Antibody variants against Asl8081

The target is Asl8081, a protein from Nostocales, or possibly one domain of it. The site spans helices and neighbouring loops, where many charged side chains surround a few nonpolar patches.

Target: MTYITSIERIGIAKATQKNISQILTIRFKDVPTELVEKLNKLYDIELLNQLLEKAVTIGSISEFGQQLSQEDKKIDNETSK

Starting antibody Fv: VH: EVQLVESGGGLVQPGGSLRLSCAASGFTFSFRSMNWVRQAPGKGLEWVGEIEAKVFGGTTHYAESVKGRFTISRDDSKNSLYLQMNSLKTEDTAVYYCARLGYGPVSGAPESESQAPWGQGTTVTVSS VL: DIVMTQTPLSLSVTPGQPASISCKSSQSLVTRRRPNQLNWVLQKPGQSPQRLIYEISNRASGVPDRFSGSGSGTDFTLKISRVEAEDVGVYYCMQSLFNPTFGQGTKLEIK

Predicted complex (target, then binder):
Amino acid sequence: MTYITSIERIGIAKATQKNISQILTIRFKDVPTELVEKLNKLYDIELLNQLLEKAVTIGSISEFGQQLSQEDKKIDNETSK
Amino acid sequence: EVQLVESGGGLVQPGGSLRLSCAASGFTFSFRSMNWVRQAPGKGLEWVGEIEAKVFGGTTHYAESVKGRFTISRDDSKNSLYLQMNSLKTEDTAVYYCARLGYGPVSGAPESESQAPWGQGTTVTVSS
Amino acid sequence: DIVMTQTPLSLSVTPGQPASISCKSSQSLVTRRRPNQLNWVLQKPGQSPQRLIYEISNRASGVPDRFSGSGSGTDFTLKISRVEAEDVGVYYCMQSLFNPTFGQGTKLEIK
Repeated sequence: MTYITSIERIGIAKATQKNISQILTIRFKDVPTELVEKLNKLYDIELLNQLLEKAVTIGSISEFGQQLSQEDKKIDNETSK
Repeated sequence: EVQLVESGGGLVQPGGSLRLSCAASGFTFSFRSMNWVRQAPGKGLEWVGEIEAKVFGGTTHYAESVKGRFTISRDDSKNSLYLQMNSLKTEDTAVYYCARLGYGPVSGAPESESQAPWGQGTTVTVSS
Repeated sequence: DIVMTQTPLSLSVTPGQPASISCKSSQSLVTRRRPNQLNWVLQKPGQSPQRLIYEISNRASGVPDRFSGSGSGTDFTLKISRVEAEDVGVYYCMQSLFNPTFGQGTKLEIK
């Protein structure tokens, strides 16, 4: 549970996106631009935190990309309570 | 300069087959999902299908009107996109474009990655 | 599939006058996690299509600032503040939330 303002929430999302990209670049070097594009359009902080953890633990850039693509499709079907 | 050039179009009878090619240059082809879009004579644009970049698993997706008859493939070493069309019907008559329909530009990315080019098209005519 | 409906289908405009094209989607194109999945494409006479607007309101490289896009949810608008002769062609909206689908096109002509 967070009591964060809308501006702070956007800033956290953008900072987390950037951190994920930096981790992937350090680990894998060649990060495809479309992957970064998909990542930069996600503003769900909880999902971004999950992806941050995966950026550290995942075995390959393709494994991360496939996970990102799957989460992308799940988002389209989800609704708030 | 980003370029997409389609080839392989022609006249074919119903039930026949054709293979279209698209040669890409000026961007990192392997990093991008690629699309086929067609335009029947005097009609609007119709998406045909997509093949994702390898980082996303290289998965293909098709419009319902072509599913089971058309197969999209790519060869990243040749910067090439392909469309295999089987069991062709008269309603498949169109100009076929290859295109990058993907997401918009990313801040800090090269200008070539911010473009969403379409090729000039190749014409397929299916008639008796 | 998401159906995209454009109005008008044809538009005849005196040079220097504004133009407006509407696009409506059968489902929302703005999700909580992935907003802005609406694009505009221009096909000039005898040419291949070219991207005009992406993510509702962002102009593609080289597109004049007289073009603007707006909207959210299911309702989107392309506006040209002052139409010029070079603006003739067919304008398509396209959604990229799921498998892409296009509107029927709006033919812009100079009268």

All structures and binding outcomes here come from computation, not measurement. Numbering is sequential along each chain. Antibody residues are marked heavy or light, and unmarked residues belong to the target. Each round starts from the best design so far, called the baseline.

Round 1 makes heavy F56Q/Y103E/V106L, and predicted binding is much weaker. In the baseline, heavy F56 lies against E34, L35, K38, G65 and S69, heavy Y103 hydrogen-bonds to K38 and D72, and heavy V106 meets V36 and E37. The variant cannot be placed reliably. Losing two aromatic rings probably costs packing, though no single change can be blamed.

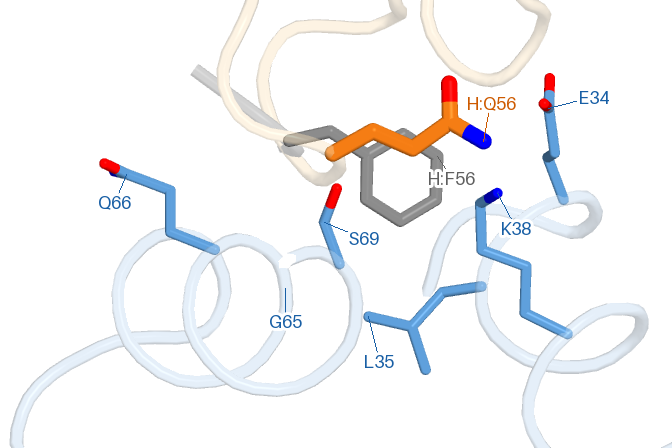
Heavy F56Q is overlaid on the baseline pose near L35 and K38, with the old side chain gray, the new one orange and target residues blue. Dashes in these pictures mark polar contacts in a single prediction; the text goes by what most predictions agree on, which may be fewer bonds.

Round 2 combines heavy G104L/V106D with light R34N. Predicted binding is again much weaker, and the pose is uncertain. Aspartate would put a negative charge beside E37, leucine adds bulk near K41, and asparagine cannot keep the salt bridge from light R34 to D72.

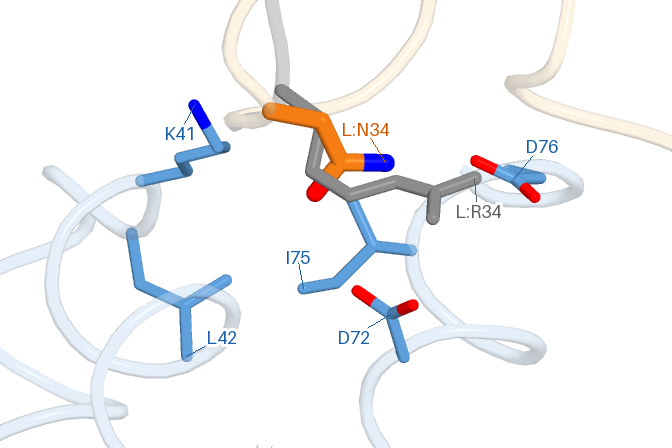
Light R34N is overlaid on the baseline pose near L42 and D72.

In round 3, heavy S107P with light R32K/F98Q gives stronger predicted binding and becomes the baseline. Light K32 forms a salt bridge with D44, and light Q98 hydrogen-bonds to the D76 backbone, where their predecessors only grazed the target. These polar contacts may outweigh the loss of heavy Y103's bond to D72. Heavy 107 makes no lasting contact either way, but proline could still influence its loop.

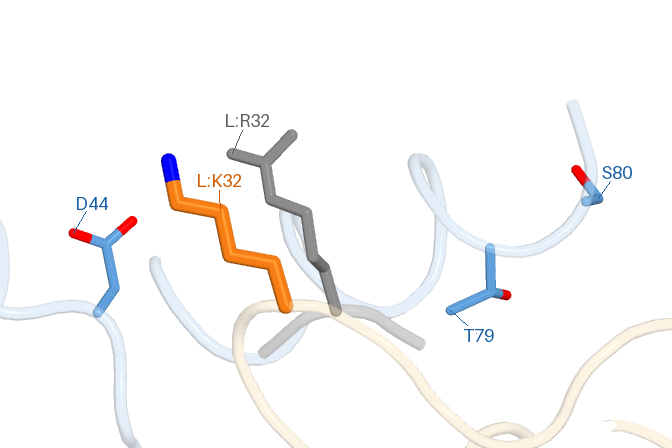
Light R32K is shown with D44, T79 and S80.

Round 4 tries heavy R32H, and predicted binding weakens. The arginine forms salt bridges with E34 and E37 and a hydrogen bond with T33. Histidine, shorter and mostly neutral, merely rests against T33, suggesting that this acidic patch rewards reach and positive charge.

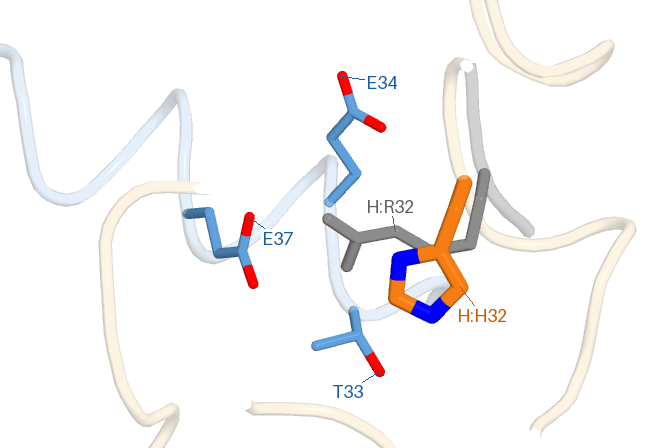
Heavy R32H is shown with T33, E34 and E37.

Round 5 pairs heavy F56L/E113N with light Q98Y, for much weaker predicted binding. With no dependable pose, only the old contacts offer clues. Leucine may cover the patch around L35 less fully than a ring, while the other changes put hydrogen bonds to T33 and the D76 backbone at risk.

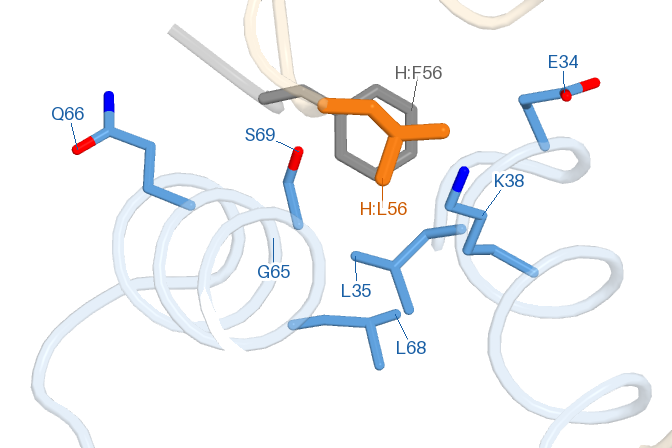
Heavy F56L appears with L35, K38, G65 and S69.

With heavy R32I in round 6, predicted binding is weaker. The new contacts are uncertain, but a nonpolar side chain cannot form salt bridges with E34 and E37, which fits the histidine result.

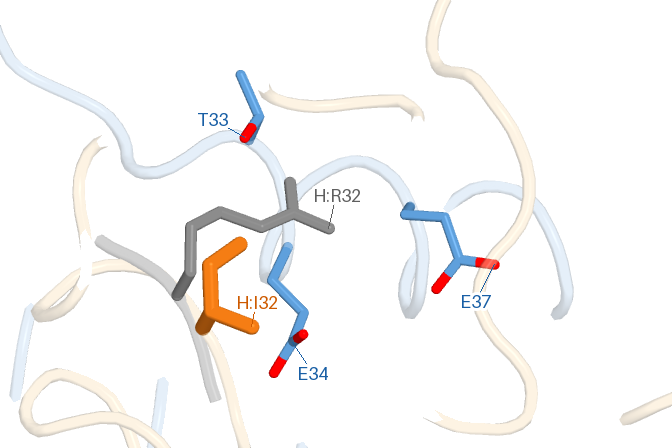
Heavy R32I appears with T33, E34 and E37.

Round 7 introduces heavy E52D/F56V/E113Q, and predicted binding is far weaker. No trustworthy pose emerges. Shortening heavy E52 may break its hydrogen bond to S69, valine offers much less surface than heavy F56, and glutamine may alter the contact between heavy 113 and T33.

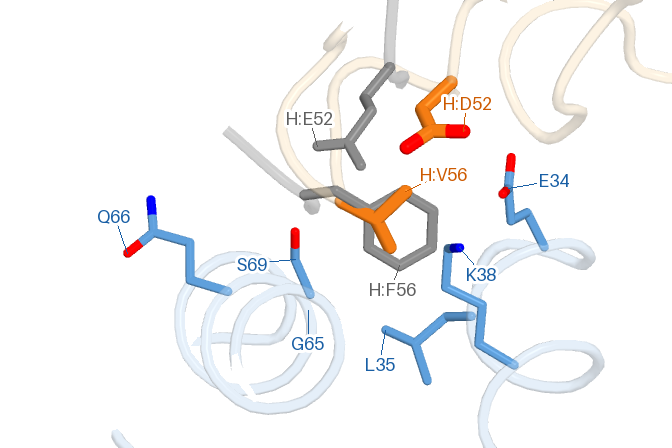
Heavy E52D/F56V is shown with L35, K38 and S69.

Round 8 brings heavy G57S and light T31N/Q98N, leaving predicted binding weaker. Heavy S57 gains a hydrogen bond to Q66, but heavy V55 loses its backbone bond to that same residue. Light N31 only skims T79, where threonine packed, and light N98 loses the bond to D76, perhaps because it is one carbon shorter than glutamine. A new hydrogen bond need not mean a net gain.

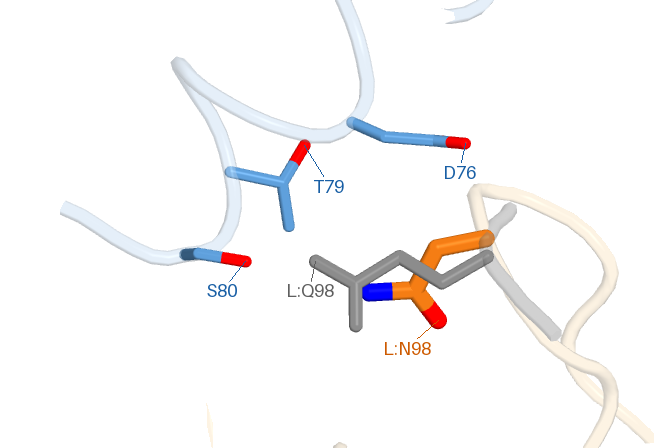
Light Q98N is shown with D76, T79 and S80.

In round 9, heavy V55H and light R33M make predicted binding much weaker. Heavy V55 normally sits against nonpolar P32 and I61, while light R33 forms salt bridges with D44, E71 and E78. The variant's placement is unreliable, but both changes look mismatched: a polar ring on a greasy patch, and a neutral side chain among acids.

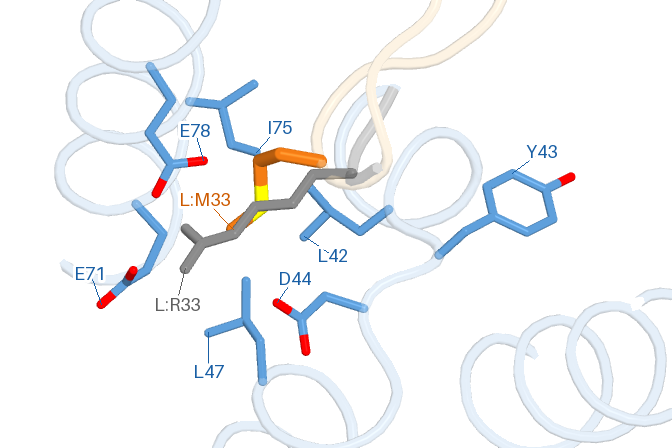
Light R33M is overlaid on the baseline pose near D44, E71 and E78.

Round 10 tests heavy R32Y, and predicted binding is weaker. Tyrosine lies against T33 and E34 without the salt bridges, and heavy E113 loses its bond to T33. Added contacts from heavy V106 and light R34 apparently do not compensate. Histidine, isoleucine and tyrosine differ in shape, so lost charge is their likeliest shared cost.

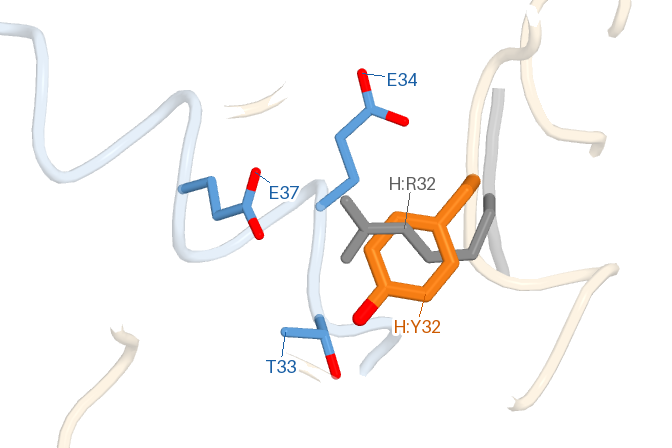
Heavy R32Y is shown with T33, E34 and E37.

Light K32H/R33E, in round 11, yields far weaker predicted binding. Both original side chains pair with D44, and the glutamate would also face E71 and E78. Repulsion is a plausible cause, although the pose is too uncertain to show it.

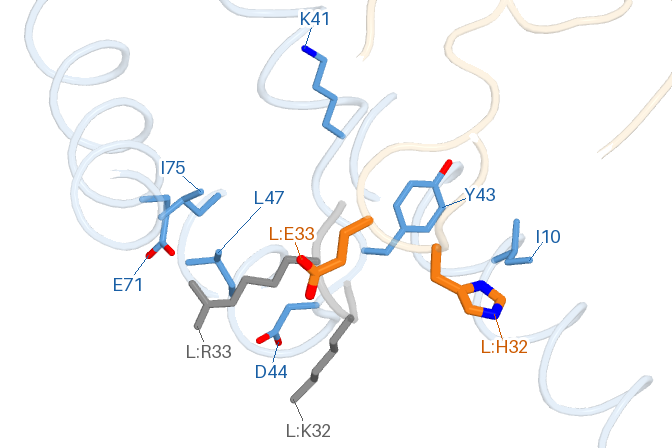
Light K32H/R33E appears with Y43, D44 and E71.

Round 12 makes heavy F31D. Predicted binding is much stronger, and the change joins the baseline. Phenylalanine rested on P32, whereas aspartate only brushes P32 and E34, so the local contacts do not explain the gain. Elsewhere, salt bridges form from heavy E50 to K73 and from heavy E52 to K38, and heavy V106 reaches T33, while hydrogen bonds to T33 and Q66 disappear. The interface may be settling differently as a whole.

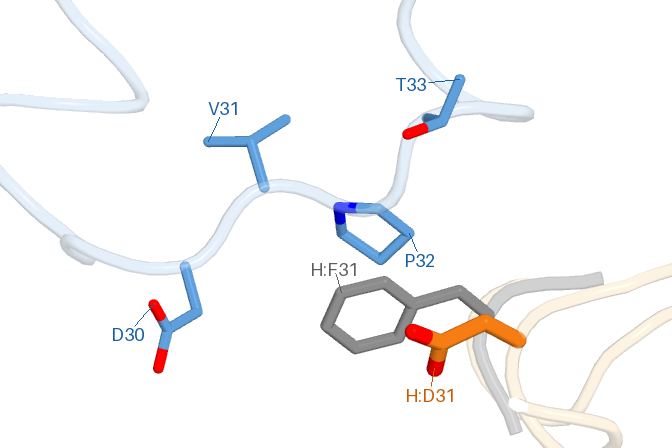
Heavy F31D is shown with target D30, P32 and T33.

Round 13 joins heavy V55F/F56N to light R34H, and predicted binding becomes much weaker. The model finds no convincing placement. Phenylalanine may crowd P32 and I61, asparagine removes the ring beside L35, and histidine probably gives up the salt bridge to D72.

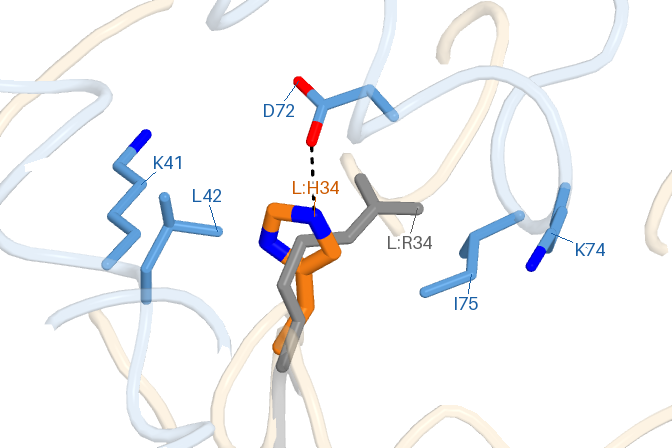
Light R34H is shown with L42, D72 and K74.

In round 14, light V30D/S96D strengthens predicted binding, and both changes are kept. Neither original residue had a lasting contact. Light D30 now hydrogen-bonds to S80 through both backbone and side chain, while light D96 just grazes K41. Heavy Y103 trades packing for a backbone bond to K41, and the light R34 backbone gains one to D76. Anchoring S80 may help, but neither change is tested alone.

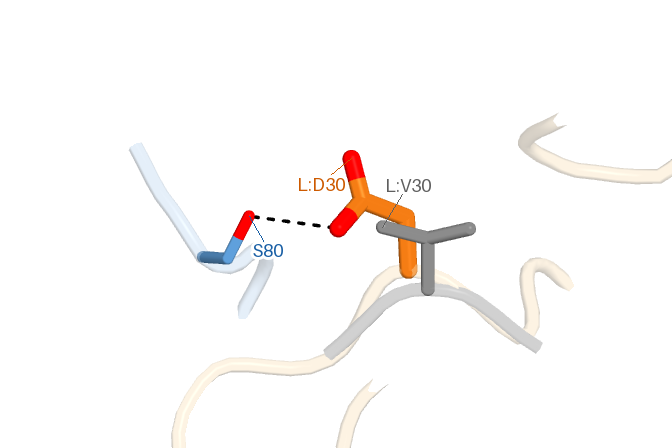
Light V30D is shown with S80.

Round 15 applies light R34N by itself, and predicted binding is weaker. Arginine lies against L42, pairs with D72 and bonds through its backbone to D76. Asparagine instead bonds to the K41 backbone, and nearby light T31 and light K32 lose contacts with D76 and E78. The arginine seems to supply charge while helping to position its loop.

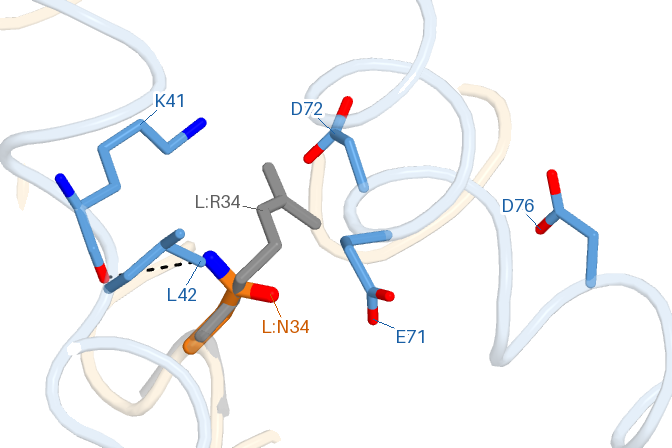
Light R34N appears with K41, L42, D72 and D76.

The best design overall comes from round 14. It carries heavy F31D/S107P and light V30D/R32K/S96D/F98Q, has a confidently modelled interface, and is predicted to bind much more strongly than the start.

Final design: VH: EVQLVESGGGLVQPGGSLRLSCAASGFTFSDRSMNWVRQAPGKGLEWVGEIEAKVFGGTTHYAESVKGRFTISRDDSKNSLYLQMNSLKTEDTAVYYCARLGYGPVPGAPESESQAPWGQGTTVTVSS VL: DIVMTQTPLSLSVTPGQPASISCKSSQSLDTKRRPNQLNWVLQKPGQSPQRLIYEISNRASGVPDRFSGSGSGTDFTLKISRVEAEDVGVYYCMQDLQNPTFGQGTKLEIK

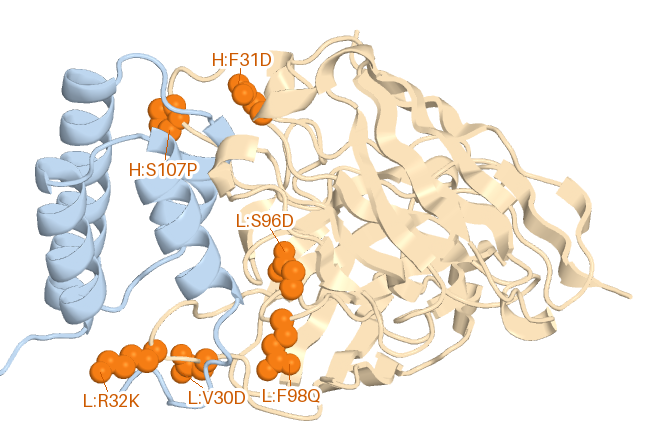
The final complex shows the target in pale blue and the antibody in pale orange, with side chains that differ from the start as orange spheres.

The predictions favor long, positive side chains facing this target's acids. The clearest cases, each tested alone, are heavy R32 against E34 and E37, and light R34 against D72. Grouped changes also support light K32 and light R33 near D44, compact heavy V55 on P32 and I61, and aromatic heavy F56 beside L35 and K38.

Around these anchors, the predictions favor aspartate over phenylalanine at heavy 31 and, less certainly, polar residues that reach the target's C-terminal loop, such as light D30 and light T31. They argue against neutralizing the arginines, putting acids at light 33 or heavy 106, and giving up the ring at heavy 56.